User: The target is the bacterial biotin carrier protein MADF: MSTEVKSPIPGKIVEILVNVGDQVAEDEEIIVMEAMKMKNPVYSTAAGSVQEIKVKEGEEVNEDQVLVVLG

The starting nanobody, numbered sequentially along its chain: EVQLLESGGGLVQPGGSLRLSCAASGRTDSIRLMGWFRQAPGKGREFVATIRWNSGKTYYGDSVKGRFTISRDNSKNTAYLQMNSLRAEDTAVYYCAAAGRPVSSYNFEERANYWGQGTQVTVSS

This is the structural model for those sequences.
């Protein structure tokens, strides 16, 4: 069973806080984004292990783009 | 748990260089960020530099950008801070710090849960 954590806004990935294999809790901060000069944290929507990180720091992303896959 | 062993401090003339080392032992596989803070007499603790352990991405405080370089050797679980073009205002106790949990470069001080004992760096003026 996997869960996709998606971007809540369009913007740029500033910092990825987790590695593949990390265990994260629901509501844990996992990525920092920037939109219009503001830093916006992205929180995990579920507990789980990070299976895949689909983005890189510096990447521009759209709203609802999958950022991290949890298992 | 993680223990941090610092070395490399000392007395140096303005314009000189020093390299600090911070060796981690224990549950080092949990480390997410490792880096340095410094505290000069009568001042608050200031962020110097950090490196994201897995990716190697580096982050620097504005006052040291361009002069200091942080690096890592994963085989030795050791971070290094190369300090070049040292100035009198760089005089401080330098503390190695690490976070073994999710953390950003922006909240590193608040989320760091392992700290070294501090190493004095003195730049004579």
């Amino acid at each position: 069973m996997s869960t996709e954590v998606k971007s809540p806004i369009p913007g740029k990935i500033v910092e990825i806080l987790v590695n593949v294999g990390d265990q994260v809790a629901e509501d844990e901060e996992i990525i920092v984004m920037e939109a219009m000069k503001m830093k916006n944290p992205v929180y995990s929507t579920a507990a789980g292990s990070v299976q895949e990180i689909k983005v890189k720091e510096g990447e521009e992303v759209n709203e609802d783009q999958v950022l991290v896959v949890l298992g | 748990e993680v223990q941090l062993l610092e070395s490399g401090g000392g007395l140096v003339q303005p314009g000189g260089s020093l390299r600090l080392s911070c060796a981690a032992s224990g549950r080092t596989d949990s480390i997410r960020l490792m880096g340095w803070f410094r505290q000069a007499p009568g001042k608050g603790r200031e962020f110097v530099a950090t490196i994201r352990w897995n990716s190697g991405k580096t982050y620097y405080g504005d006052s040291v950008k361009g002069r200091f370089t942080i690096s890592r050797d994963n085989s030795k679980n050791t971070a290094y801070l190369q300090m070049n073009s040292l100035r009198a205002e760089d005089t401080a106790v330098y503390y190695c710090a690490a976070a073994g949990r999710p953390v950003s470069s922006y909240n590193f001080e608040e989320r760091a849960n392992y700290w070294g004992q501090g190493t004095q760096v003195t730049v004579s003026s």

Model: All structures and outcomes here are computed predictions rather than measurements.

User: The first design puts isoleucine in place of Ser104 in the binder's CDR3, which has no reliable contacts because the starting pose is uncertain. How is the favourability of binding affected?

Model: It is predicted to go down. The pose remains uncertain, so no contact explains why. The starting sequence stays the working design.

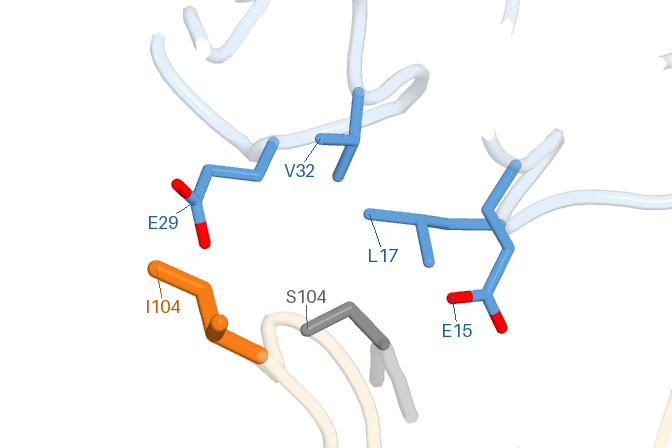
Isoleucine in place of Ser104 near target Glu15, Leu17 and Glu29, with the old side chain gray, the new one orange and the target blue. Here and below, any dashes link polar atoms that lie close in one sampled model; a bond that most other predictions lack is treated as absent in the text.

User: Hypothetically, would tyrosine in place of Pro102 and arginine in place of Ser105, both in CDR3 and without reliable contacts, make binding worse or better?

Model: Much better, as modelled, and this becomes the working design. Tyr102 rests against target Val18, Asp22, Val24 and Glu28, and hydrogen-bonds to Asp22, Glu28 and, backbone to backbone, Glu29. Arg105 finds no stable partner. Replacing proline frees a backbone NH, which may help, though neither substitution is tested alone.

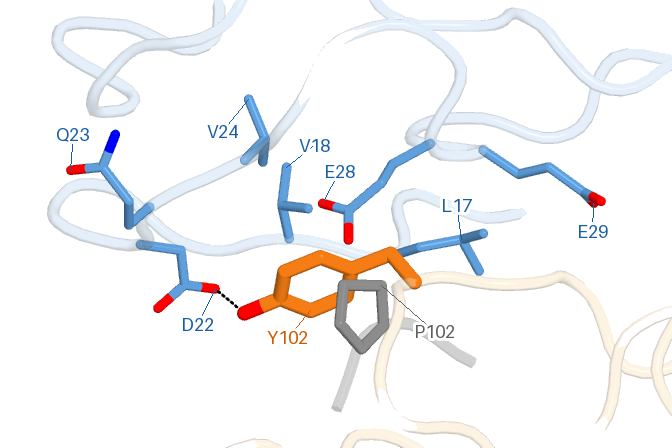
Tyrosine in place of Pro102, with target Val18, Asp22, Val24, Glu28 and Glu29.

User: What's the likely effect of asparagine in place of Tyr102, the residue making those contacts?

Model: Likely a large gain in binding, and it is carried forward. Asn102 hydrogen-bonds to target Glu29's backbone, and the pose shifts. Binder Arg32 now reaches target Gln23 and Glu28, and binder Arg52 the backbone of target Leu17, while some contacts with target Glu15 and Glu29 disappear. The smaller residue may leave room for Arg32.

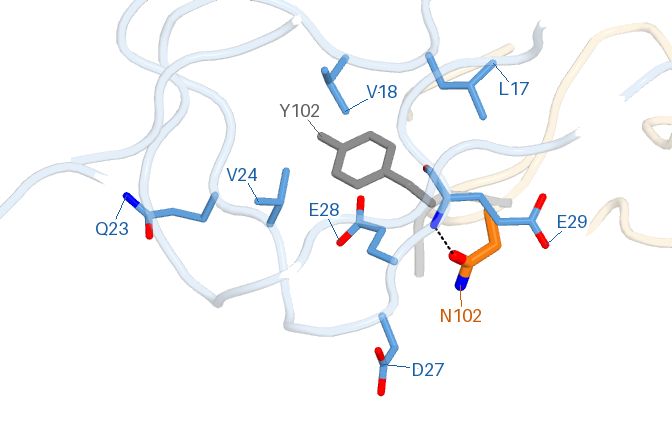
Asparagine in place of Tyr102, with target Gln23, Glu28 and Glu29.

User: Next come histidine in place of Arg32, asparagine in place of Arg52, phenylalanine in place of Val103 and threonine in place of Arg105. Arg32, in CDR1, holds target Gln23's backbone and Glu28. Arg52, in CDR2, and Arg105 form salt bridges with target Glu15, and Val103 grazes target Leu17. How is binding affected?

Model: Predicted binding drops sharply, with no dependable pose. Stripping positive charge from opposite an acidic surface is a plausible cause, but no single substitution can be blamed.

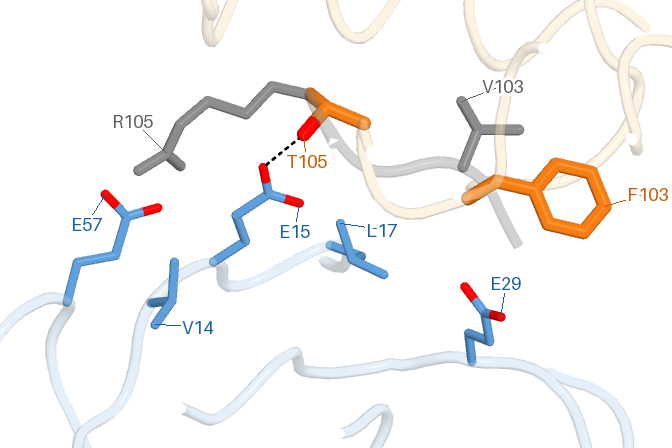
Threonine in place of Arg105 and phenylalanine in place of Val103, with target Glu15, Leu17 and Glu29.

User: Would serine in place of Arg105 and isoleucine in place of Tyr106 be worse or better? Arg105 engages target Glu15 and Val14's backbone, while Tyr106 lies against target Val14, Val32 and Lys39.

Model: Worse, by prediction. Ser105 hydrogen-bonds to target Glu15 without the salt bridge, and Ile106 touches only target Lys39. Lost charge pairing, reduced packing or both could be responsible.

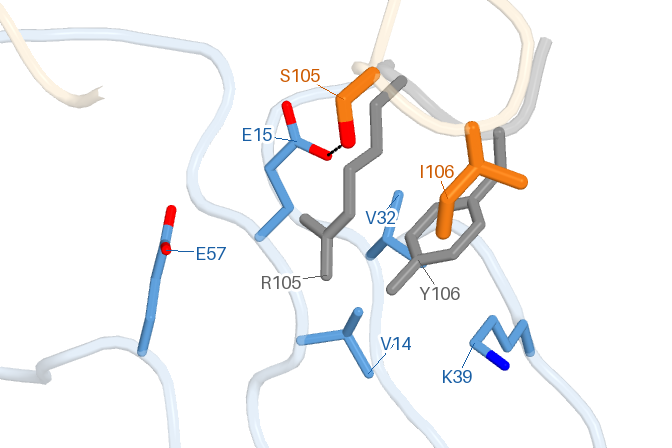
Isoleucine in place of Tyr106 and serine in place of Arg105, with target Val14, Glu15, Val32 and Lys39.

User: What's the likely effect of leucine in place of Arg32 and proline in place of Tyr106? The arginine holds target Gln23 and Glu28, and the tyrosine covers target Val14, Val32 and Lys39.

Model: Likely a large loss in binding, and the pose becomes uncertain. Leucine cannot form a salt bridge, and proline lacks the aromatic face and restricts the loop. Either might matter.

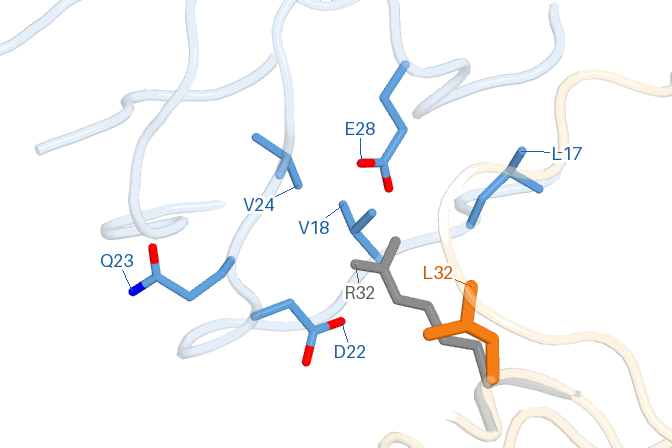
Leucine in place of Arg32, overlaid on the earlier pose, with target Gln23 and Glu28.

User: Consider serine in place of Arg32, asparagine in place of Lys57, tyrosine in place of Val103 and glycine in place of Asn107. Arg32 and Lys57 pair with target Glu28 and Glu57 respectively, while Val103 and Asn107 brush target Leu17 and Glu29. What happens to binding?

Model: It falls steeply in the prediction, and no clear pose emerges. Removing the charged partners may be why, although the substitutions' effects cannot be separated.

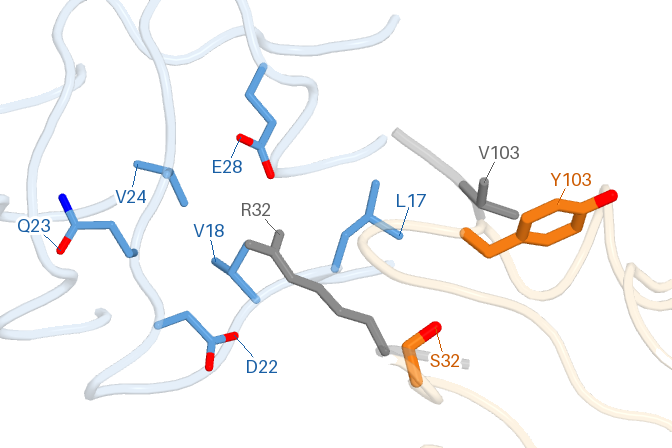
Serine in place of Arg32 and tyrosine in place of Val103, with target Leu17, Gln23 and Glu28.

User: Would lysine in place of Arg32 alone, at its contacts with target Gln23 and Glu28, be worse or better?

Model: Much worse, as computed. Lysine keeps those contacts, but the pose shifts. Binder Val103 gains packing on target Glu29, while binder Arg52, Asn54 and Tyr59 lose contacts with target Leu17, Asn19 and Glu57. Charge alone seems insufficient: arginine's broad, flat guanidinium group may set the binder's orientation.

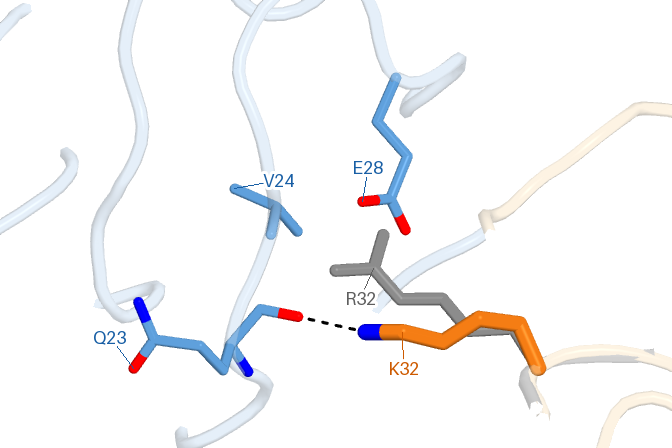
Lysine in place of Arg32, with the old binder overlaid on the new pose, near target Gln23 and Glu28.

User: What's the likely effect of tyrosine in place of Arg32, lysine in place of Arg52, asparagine in place of Tyr59 and histidine in place of Arg101? Arg32 and Arg101 both hold target Gln23 and Glu28, Arg52 meets target Glu15 and Leu17, and Tyr59 lies on target Glu15 and Glu57.

Model: Likely a large loss, with no trustworthy pose. Target Glu28 loses its arginine partners, which may contribute, but the other substitutions could too.

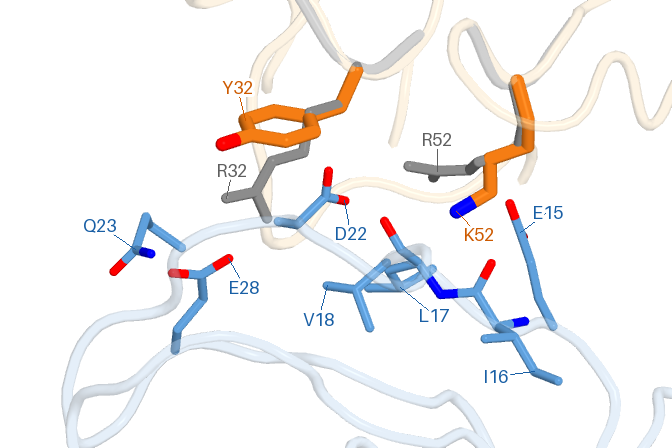
Lysine in place of Arg52 and tyrosine in place of Arg32, overlaid on the earlier pose, with target Glu15, Leu17 and Glu28.

User: How is binding affected by lysine in place of Arg32 with valine in place of Tyr59? Arg32 meets target Gln23 and Glu28, and Tyr59 target Glu15 and Glu57.

Model: It is predicted to go down sharply. Lys32 keeps the arginine's contacts, Val59 only skims target Glu15, and the shifted pose again loosens CDR2 from target Leu17 and Asn19. Lysine alone already does poorly, so valine's share is unclear.

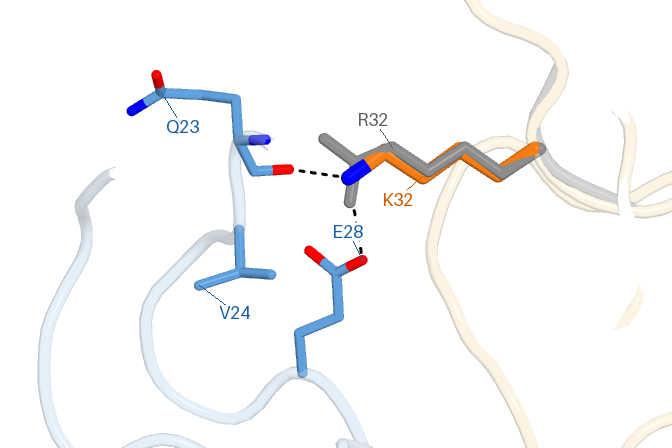
Lysine in place of Arg32, with the old binder overlaid on the new pose, beside target Gln23, Val24 and Glu28.

User: Take isoleucine in place of both Arg52 and Asn54, leucine in place of Asn102 and lysine in place of Arg111. Arg52 touches target Glu15 and Leu17, Asn54 target Asn19 and Asp22, and Asn102 and Arg111 target Glu29. Worse or better?

Model: Better, by prediction, making this the working design. Ile52 sits on target Leu17 and Ile54 on target Asp22. Leu102 packs against target Glu28, with backbone hydrogen bonds to Glu28 and Glu29, and Lys111 keeps the Glu29 salt bridge. The pose shifts, so binder Ser55 and Lys57 reach the backbone of target Leu17 and Ile16, while contacts with target Glu57 are lost. A snugger fit may outweigh the lost charge pairs, though the credit belongs to the set.

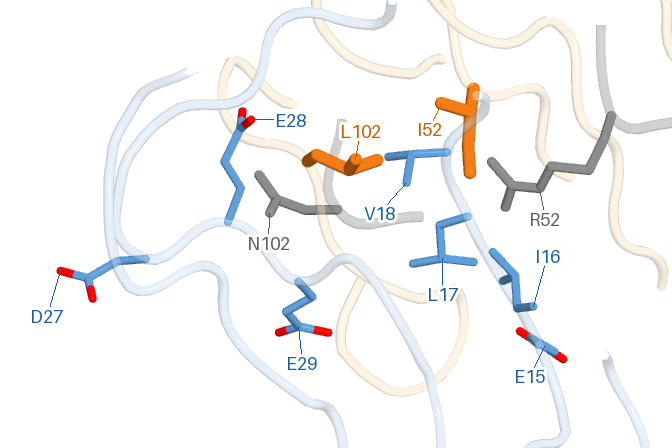
Leucine in place of Asn102 and isoleucine in place of Arg52, with target Leu17, Glu28 and Glu29.

User: What's the likely effect of arginine in place of Leu102, which lies along target Glu28 and Glu29?

Model: Likely a large loss, and the pose is no longer reliable. Despite the nearby acids, a long, charged side chain may fit poorly where compact residues have done well.

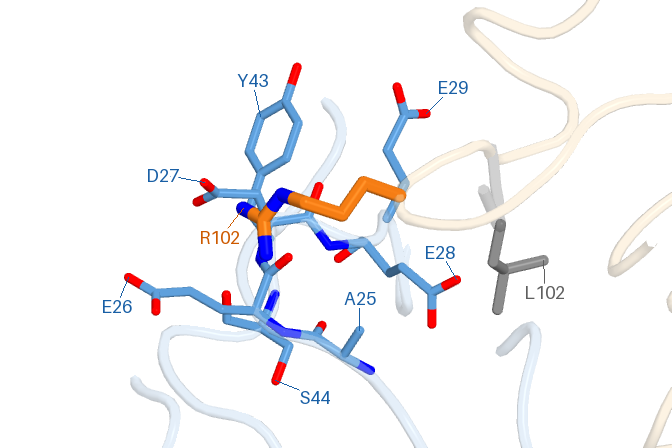
Arginine in place of Leu102, overlaid on the earlier pose, with target Asp27, Glu28 and Glu29.

User: Tyr106 now hydrogen-bonds to target Glu15 and rests on target Val32 and Lys39. How does serine in place of Tyr106 affect binding?

Model: Predicted binding goes down sharply, with no settled pose. Serine retains a hydroxyl but probably lacks the reach and packing surface, consistent with the poorer designs containing isoleucine or proline here.

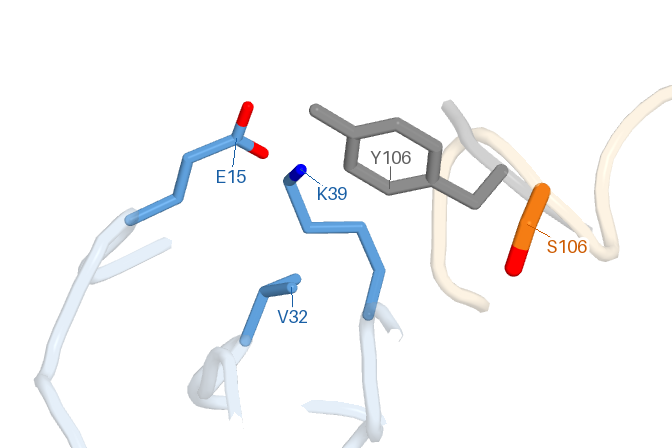
Serine in place of Tyr106, overlaid on the earlier pose, with target Glu15, Val32 and Lys39.

User: Would proline in place of Arg101, phenylalanine in place of Leu102, alanine in place of Ser104 and serine in place of Asn107 be worse or better? Arg101 grazes target Asp27 and Glu28, Leu102 lies on target Glu28, and Leu102, Ser104 and Asn107 hydrogen-bond to target Glu29.

Model: Much worse, as modelled, without a dependable pose. Together they may reshape CDR3 and break the hydrogen bonding around target Glu29.

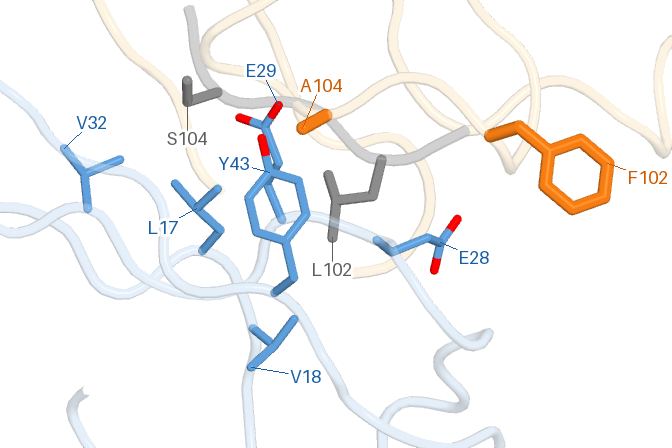
Phenylalanine in place of Leu102 and alanine in place of Ser104, overlaid on the earlier pose, with target Glu28 and Glu29.

User: What's the likely effect of lysine in place of Tyr59, tryptophan in place of Leu102, valine in place of Tyr106 and glycine in place of Asn107? Tyr59 contacts target Glu15, Ile16 and Leu17, Tyr106 target Glu15, Val32 and Lys39, Leu102 target Glu28 and Glu29, and Asn107 target Glu29.

Model: Likely a large loss, leaving the pose uncertain. Lost tyrosine packing and extra bulk at binder position 102 are plausible causes, but neither is isolated.

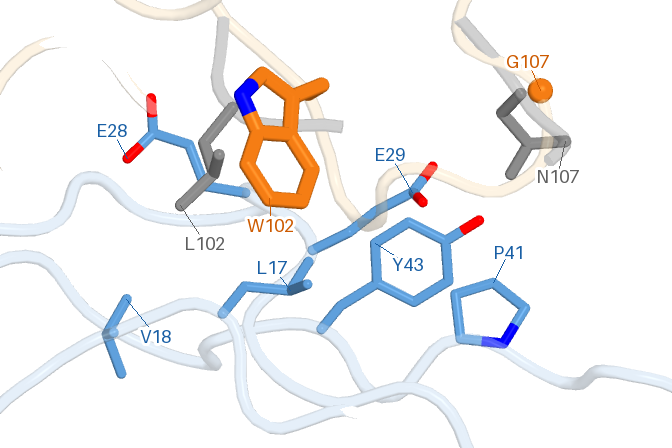
Tryptophan in place of Leu102 and glycine in place of Asn107, overlaid on the earlier pose, with target Glu28, Glu29 and Tyr43.

User: How is binding affected by tyrosine in place of Arg32, which still holds target Gln23 and Glu28?

Model: It is predicted to fall steeply, and no clear pose remains. Given the lysine result, this site seems to need both arginine's charge and its shape.

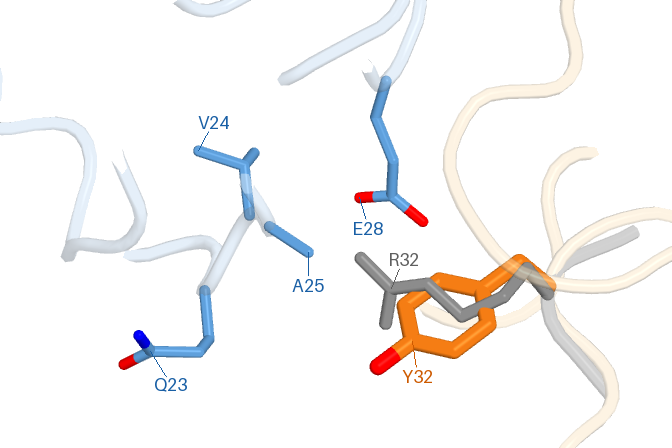
Tyrosine in place of Arg32, overlaid on the earlier pose, with target Gln23 and Glu28.

User: Would glycine in place of Ser55, which hydrogen-bonds to target Asn19 and Leu17's backbone, be worse or better?

Model: Neither, by prediction, so serine stays. Gly55 only brushes target Asn19 and Asp22. The lost hydrogen bonds may add little, since water can also satisfy such groups.

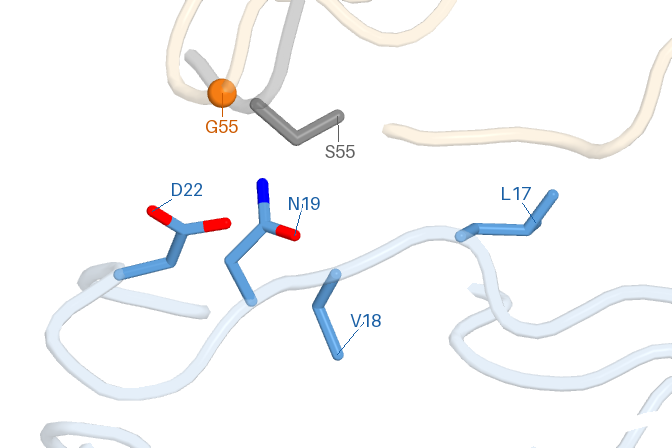
Glycine in place of Ser55, with target Leu17, Asn19 and Asp22.

User: Which design is best overall, and what does this target want?

Model: The best adds Ile52, Ile54, Leu102, Arg105 and Lys111 to the start, and is predicted to bind far better, with a well-defined interface: EVQLLESGGGLVQPGGSLRLSCAASGRTDSIRLMGWFRQAPGKGREFVATIIWISGKTYYGDSVKGRFTISRDNSKNTAYLQMNSLRAEDTAVYYCAAAGRLVSRYNFEEKANYWGQGTQVTVSS

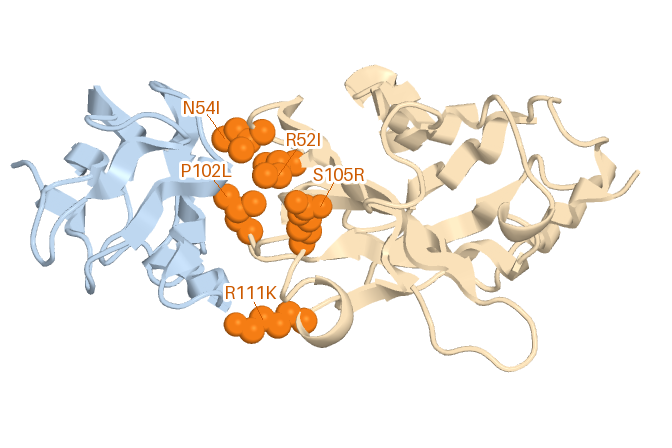
The final complex, with the target pale blue, the binder pale orange and side chains that differ from the start as orange spheres.

The predictions most clearly favor binder Arg32, bridging target Gln23 and Glu28, and binder Tyr106, spanning target Glu15, Val32 and Lys39. They favor a compact, uncharged residue at binder position 102, with its backbone available to target Glu29.

With less direct support, they favor binder Ser104, Asn107 and Lys111 as polar partners for target Glu29, and binder Arg105 opposite target Glu15. In CDR2, Ile52, Lys57 and Tyr59 gather around target Leu17 and Ile54 rests on target Asp22, while position 55 tolerates glycine.

They disfavor replacing binder Arg32, even with lysine, shrinking Tyr106, or putting arginine or bulky rings at position 102. On this acidic surface, positive charge appears to help only where its shape also fits.